# A minibinder against a DUF4296 domain-containing protein

The target was a DUF4296 domain-containing protein from Cytophagales.

Target sequence: MVEVLIEVHVLEAKVKKLYLSRDSSKVVYNHYEKMLFDDLGISQEQYTESLAFYVDQIDQMQGIYDQVVDSLLDRQKSGNVNSGNIN

Starting binder sequence: PSAAELRRRAKAVIVEALIRSPREPGVDVNVIFEEAFEELEELIAEASGEAKKELKRLLQMVKTIHKKVKAIRKILSDLIDNGIISIDDLQ

Every structure and every effect on binding described here came from computation, not experiment.

## The loop after helix 1

The first mutant carried Gly26Asn, at a binder loop position that only grazed target Arg22. With this mutation, contact with the target was predicted to strengthen, and the mutant became the working design. Asn26 hydrogen-bonded to target Ser25 and the backbone of Leu20, while the backbone of binder Pro25 gained a hydrogen bond to target Lys16. The new amide probably anchored the loop, outweighing losses elsewhere that included the salt bridge from binder Arg57 to target Asp59.

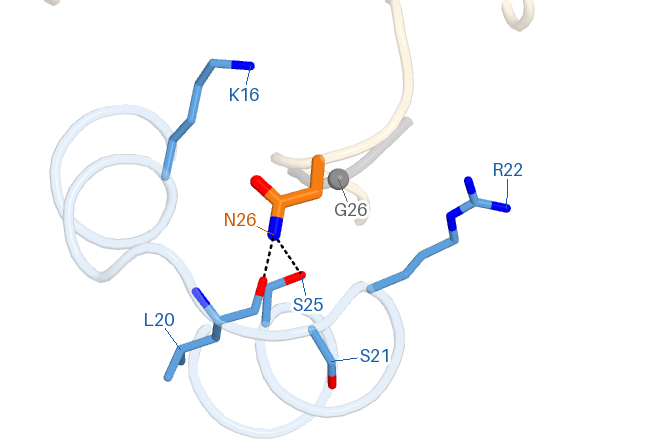
Gly26Asn near target Lys16, Leu20, Ser21, Arg22 and Ser25, with the old residue in gray, the new in orange and the target's in blue. In every panel, a dashed line is a polar contact in that particular model; the text follows the consensus of the predictions, so the two can differ.

## Along helix 3

Leu58Phe replaced a binder leucine that rested on target Ile58. Were the binder to take it on, the expected result would be essentially unchanged binding, so it was set aside. The ring met the same isoleucine and found no further partner for its extra bulk.

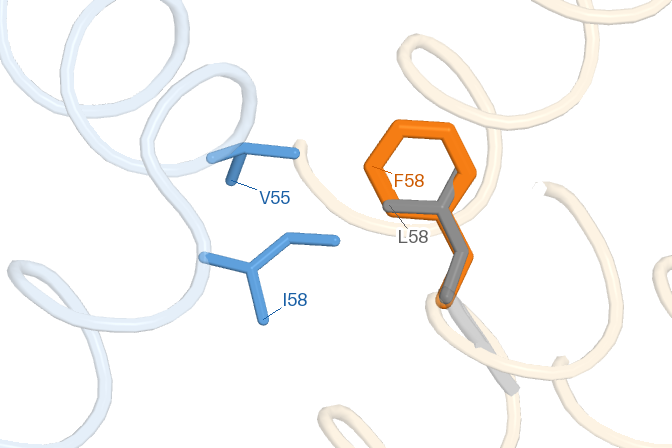
Leu58Phe beside target Val55 and Ile58.

Arg73Lys altered a binder residue that formed a salt bridge with target Glu12 and lay near the like-charged Lys16. It seemed not to matter for predicted binding and was not kept. Lysine preserved the bridge, suggesting that either cation could serve, and easing the approach to Lys16 brought no evident benefit.

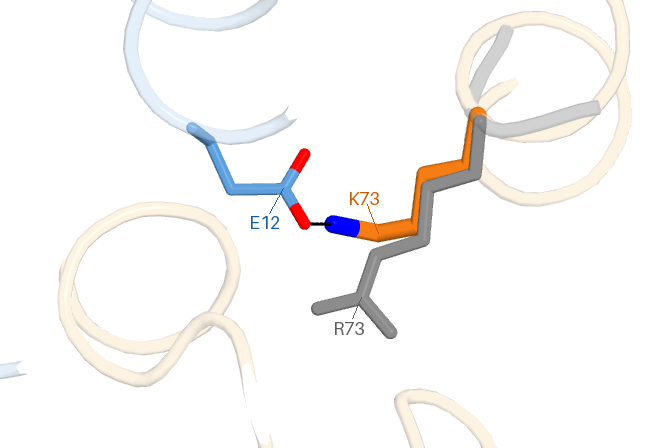
Arg73Lys opposite target Glu12.

In the working design, binder Arg57 now only brushed target Ile58, and the next mutant carried Arg57Tyr. The modelled interaction strengthened, and the mutation was carried forward. Tyr57 hydrogen-bonded to target Asp59, while binder Met61 and Ile65 regained their packing against target Asp59 and Ile58, respectively. A stiffer side chain with a hydroxyl donor may have settled this end of the helix better than the flexible arginine.

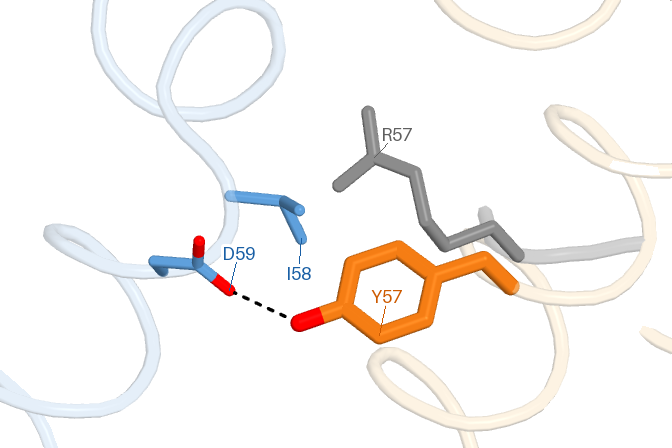
Arg57Tyr with target Ile58 and Asp59.

Arg73Lys was then tried with Tyr57 in place, the arginine still paired with target Glu12. Once more the prediction was for no real change, and arginine stayed. Lysine again maintained both the packing and the salt bridge.

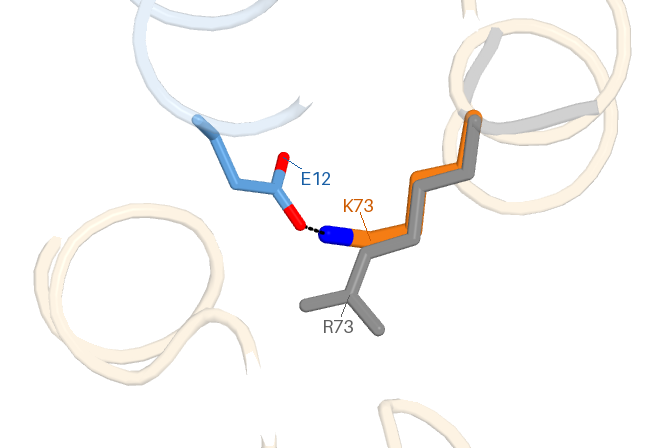
Arg73Lys and target Glu12 in the design containing Tyr57.

Lys68Arg made the opposite exchange, at a binder lysine that lay against target Gln62, Tyr65 and Asp66 and formed a salt bridge with the aspartate. The mutation appeared neutral for computed binding and was dropped. Arginine shifted its packing to target Tyr65 and Val69 but held the bridge, so the charge probably mattered more than the group bearing it.

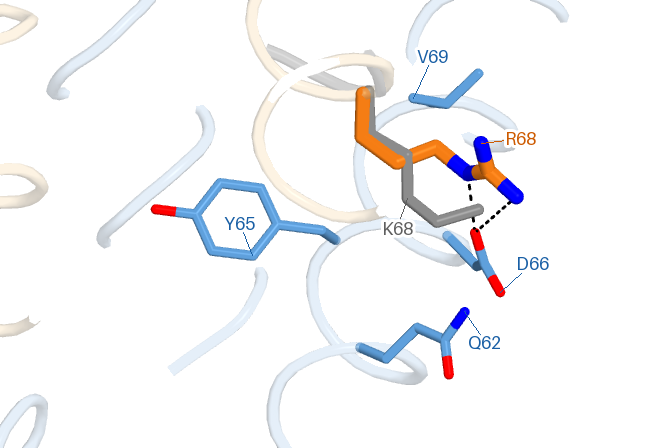
Lys68Arg among target Gln62, Tyr65, Asp66 and Val69.

Met61Gln put an amide where the binder's methionine touched target Ile58, Asp59 and Gln62. Contact with the target was expected to persist at about the same strength, and methionine was retained. Glutamine still leaned on Ile58 and hydrogen-bonded to Gln62, which may have offset the packing it gave up.

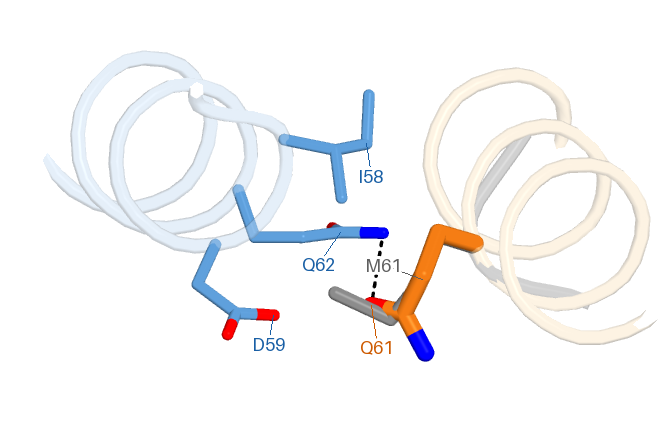
Met61Gln near target Ile58, Asp59 and Gln62.

Leu58Glu returned to the binder leucine lying on target Ile58. Adopting it would, by the prediction, leave binding much as it was, so the working design stood. Glutamate scarcely reached the isoleucine. With both an aromatic and an acidic replacement tolerated, this position appeared to contribute little.

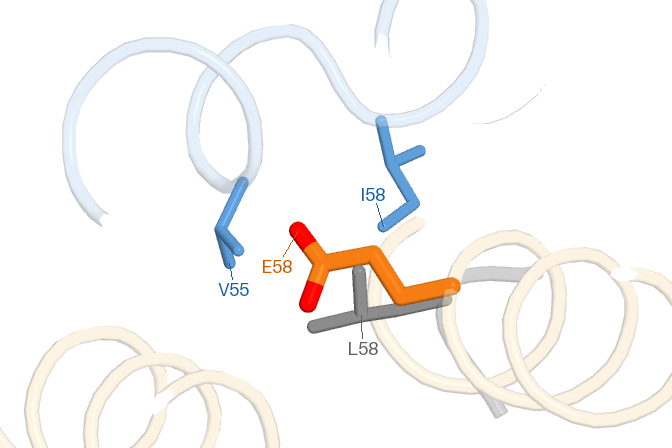
Leu58Glu beside target Val55 and Ile58.

## The end of helix 1

Arg23Phe replaced a binder arginine that lay against target Tyr29, formed a salt bridge with Glu33 and hydrogen-bonded to Gln44. The mutation seemed to hurt predicted binding severely and was rejected. Phenylalanine nestled against target Lys26, Tyr29 and Asn30 but could make neither polar interaction. The likely cost was leaving Glu33 and Gln44 without their partner, for which ring packing was a poor substitute.

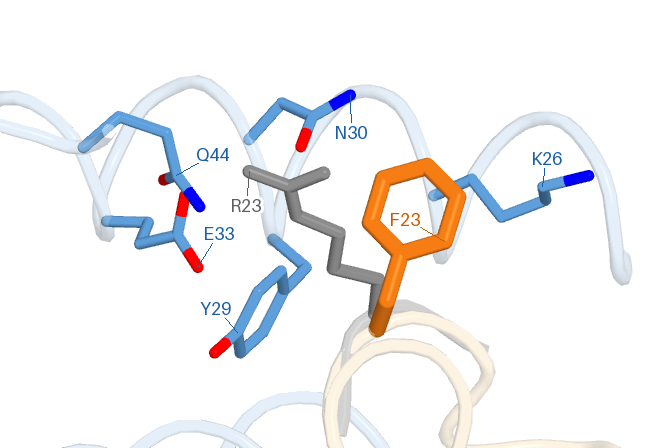
Arg23Phe among target Lys26, Tyr29, Asn30, Glu33 and Gln44.

Next door, Pro22Thr changed a binder proline in contact with target Val8, Glu12 and Tyr29. The computed interaction grew stronger, and this mutant became the working design. Threonine kept those neighbors, reached target His9 and hydrogen-bonded to Tyr29. Its methyl and hydroxyl groups plausibly suited a site that was partly nonpolar and partly polar. Binder Arg23 lost its hydrogen bond to target Gln44 here, hinting that the salt bridge was the more valuable of its two polar contacts.

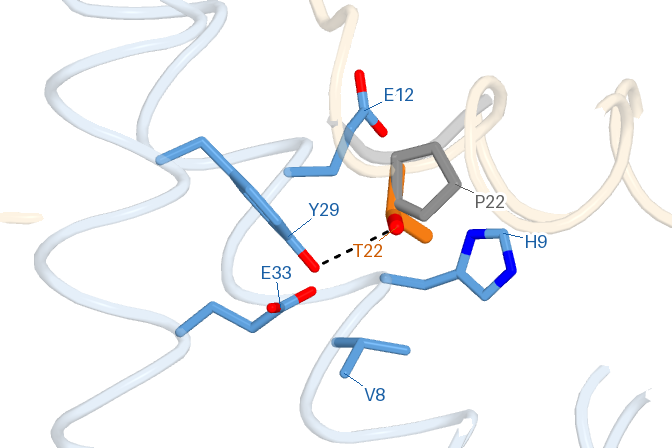
Pro22Thr with target Val8, His9, Glu12, Tyr29 and Glu33.

## The end of helix 3 and the tail

Leu79Tyr enlarged a binder residue that sat against target Arg75 and Gln76. The predicted result was no appreciable change in binding, and leucine stayed. Tyrosine instead contacted target Leu72 and hydrogen-bonded to its backbone, while binder Ile84 lost touch with target Gly79. The gains and losses may simply have cancelled.

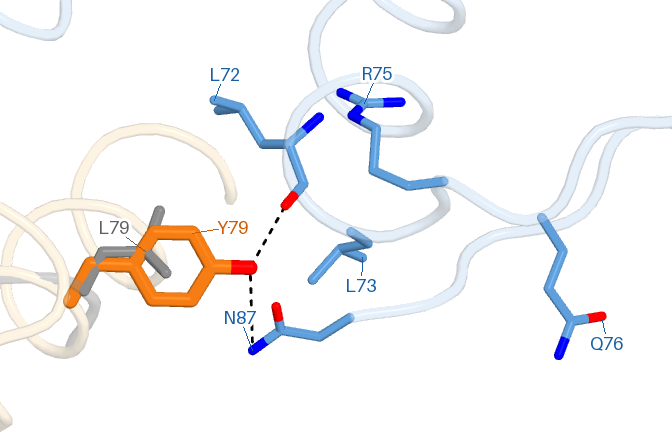
Leu79Tyr near target Leu72, Leu73, Arg75, Gln76 and Asn87.

Ile84Val shortened the binder tail residue that touched target Gly79. It seemed to make no difference to modelled binding and was not carried forward. Valine still reached the glycine, so the extra carbon of isoleucine was apparently dispensable.

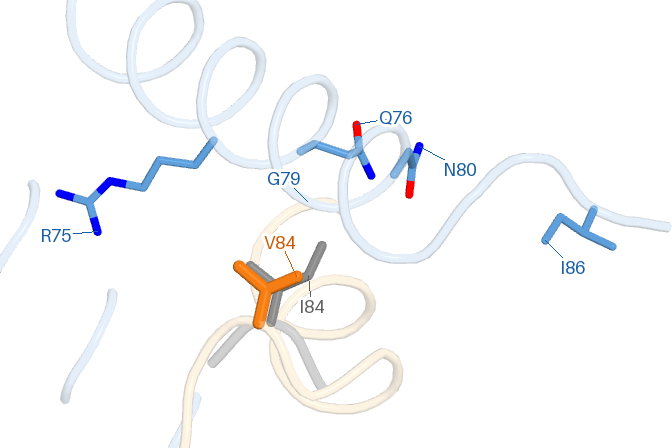
Ile84Val near target Arg75, Gln76, Gly79, Asn80 and Ile86.

Leu90Phe altered a binder leucine surrounded by target Leu11, Lys14, Val15, Leu18 and Tyr32. With it, contact was predicted to weaken, and leucine was kept. Phenylalanine touched the same residues, so the contacts alone did not explain the loss. A large, flat ring may have fitted this mostly hydrophobic pocket less well than a branched chain.

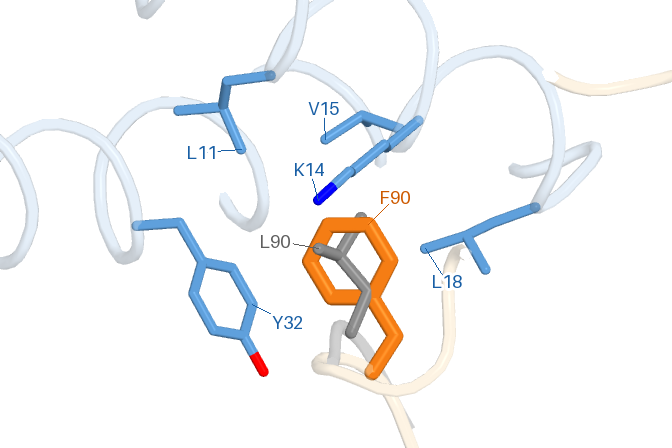
Leu90Phe among target Leu11, Lys14, Val15, Leu18 and Tyr32.

Back on helix 3, Ile75Val trimmed a binder side chain spanning target Leu72 and Leu73. Binding was expected to stay about the same, and the working design was left alone. Valine held on to Leu72 only, which suggested that the contact with Leu73 added little.

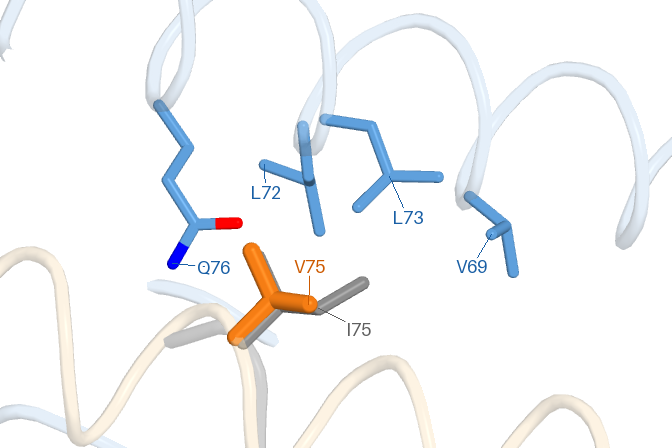
Ile75Val facing target Val69, Leu72, Leu73 and Gln76.

## The surface around target Val55 and Ile58

Ile65Trp introduced a much larger side chain where the binder's isoleucine met target Ile58, Met61, Gln62 and Tyr65. It appeared to harm predicted binding and was discarded. Tryptophan reached target Val55 but left Gln62, and binder Tyr57 and Met61 both lost contact with target Asp59, including the tyrosine's hydrogen bond. The indole probably nudged this part of helix 3 out of position.

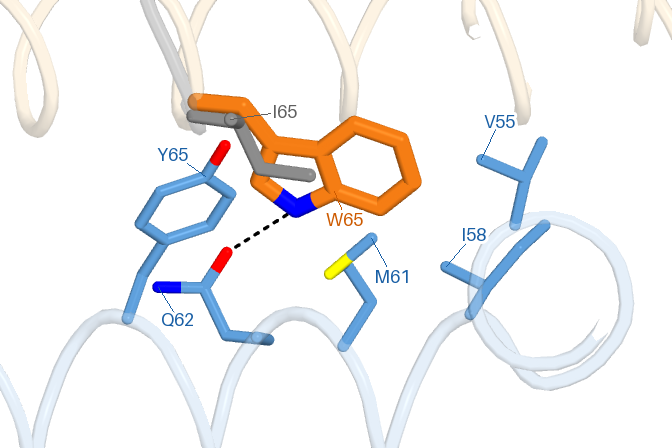
Ile65Trp among target Val55, Ile58, Met61, Gln62 and Tyr65.

Ile14Gln made a polar substitution on binder helix 1, where isoleucine rested on target Val55. The modelled interaction weakened, so isoleucine remained. Glutamine still touched the valine, but binder Tyr57 and Met61 no longer packed against target Asp59. An amide was probably a poor match for valine, whose side chain offers no hydrogen bond in return for the water displaced.

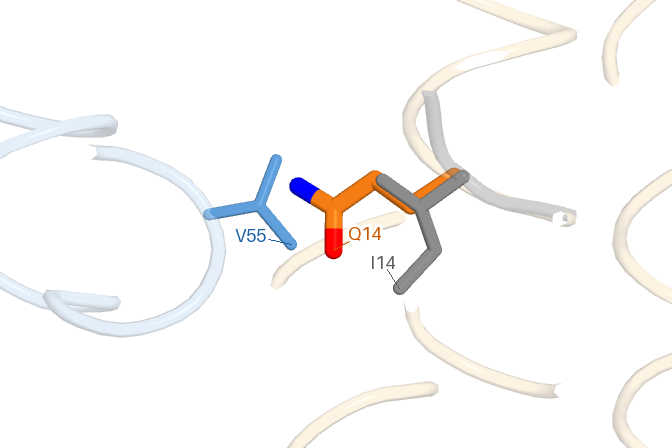
Ile14Gln against target Val55.

## What the target wants from a binder

The best design combined Pro22Thr, Gly26Asn and Arg57Tyr. It was predicted to bind far better than the starting binder, with a confidently modelled interface.

Final binder sequence: PSAAELRRRAKAVIVEALIRSTREPNVDVNVIFEEAFEELEELIAEASGEAKKELKYLLQMVKTIHKKVKAIRKILSDLIDNGIISIDDLQ

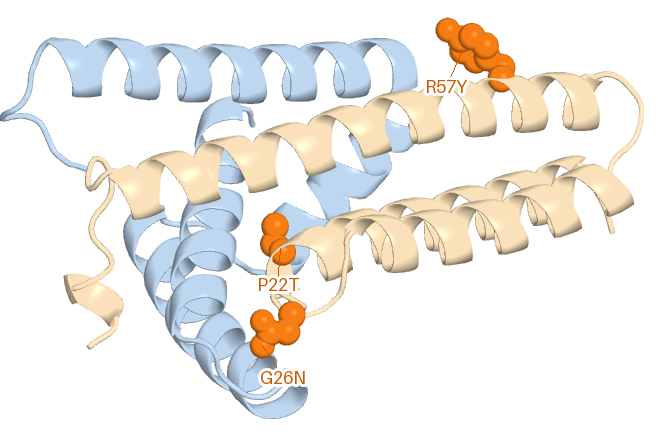
The whole final complex, with the target in pale blue, the binder in pale orange and the side chains that differ from the start as orange spheres.

The predictions favored neutral hydrogen-bonding side chains placed within reach of a partner: binder Thr22 for target Tyr29, Asn26 for target Ser25 and the Leu20 backbone, and Tyr57 for target Asp59. They strongly favored arginine over phenylalanine at binder position 23, opposite target Glu33. At binder positions 68 and 73, facing target Asp66 and Glu12, lysine and arginine served about equally.

On the hydrophobic surfaces, the predictions favored branched aliphatic side chains of moderate size: binder Ile14 on target Val55, Ile65 between target Ile58 and Tyr65, and Leu90 in the pocket lined by target Leu11, Val15 and Tyr32. Binder Ile72 and Leu76 also packed broadly around target His9 and Leu72, though they were never varied, while binder positions 58, 61, 75, 79 and 84 tolerated the substitutions tried. The changes to avoid, by these predictions, were bulky aromatics at binder positions 65 and 90, a polar amide at 14 and, above all, exchanging the charge at 23 for a nonpolar ring.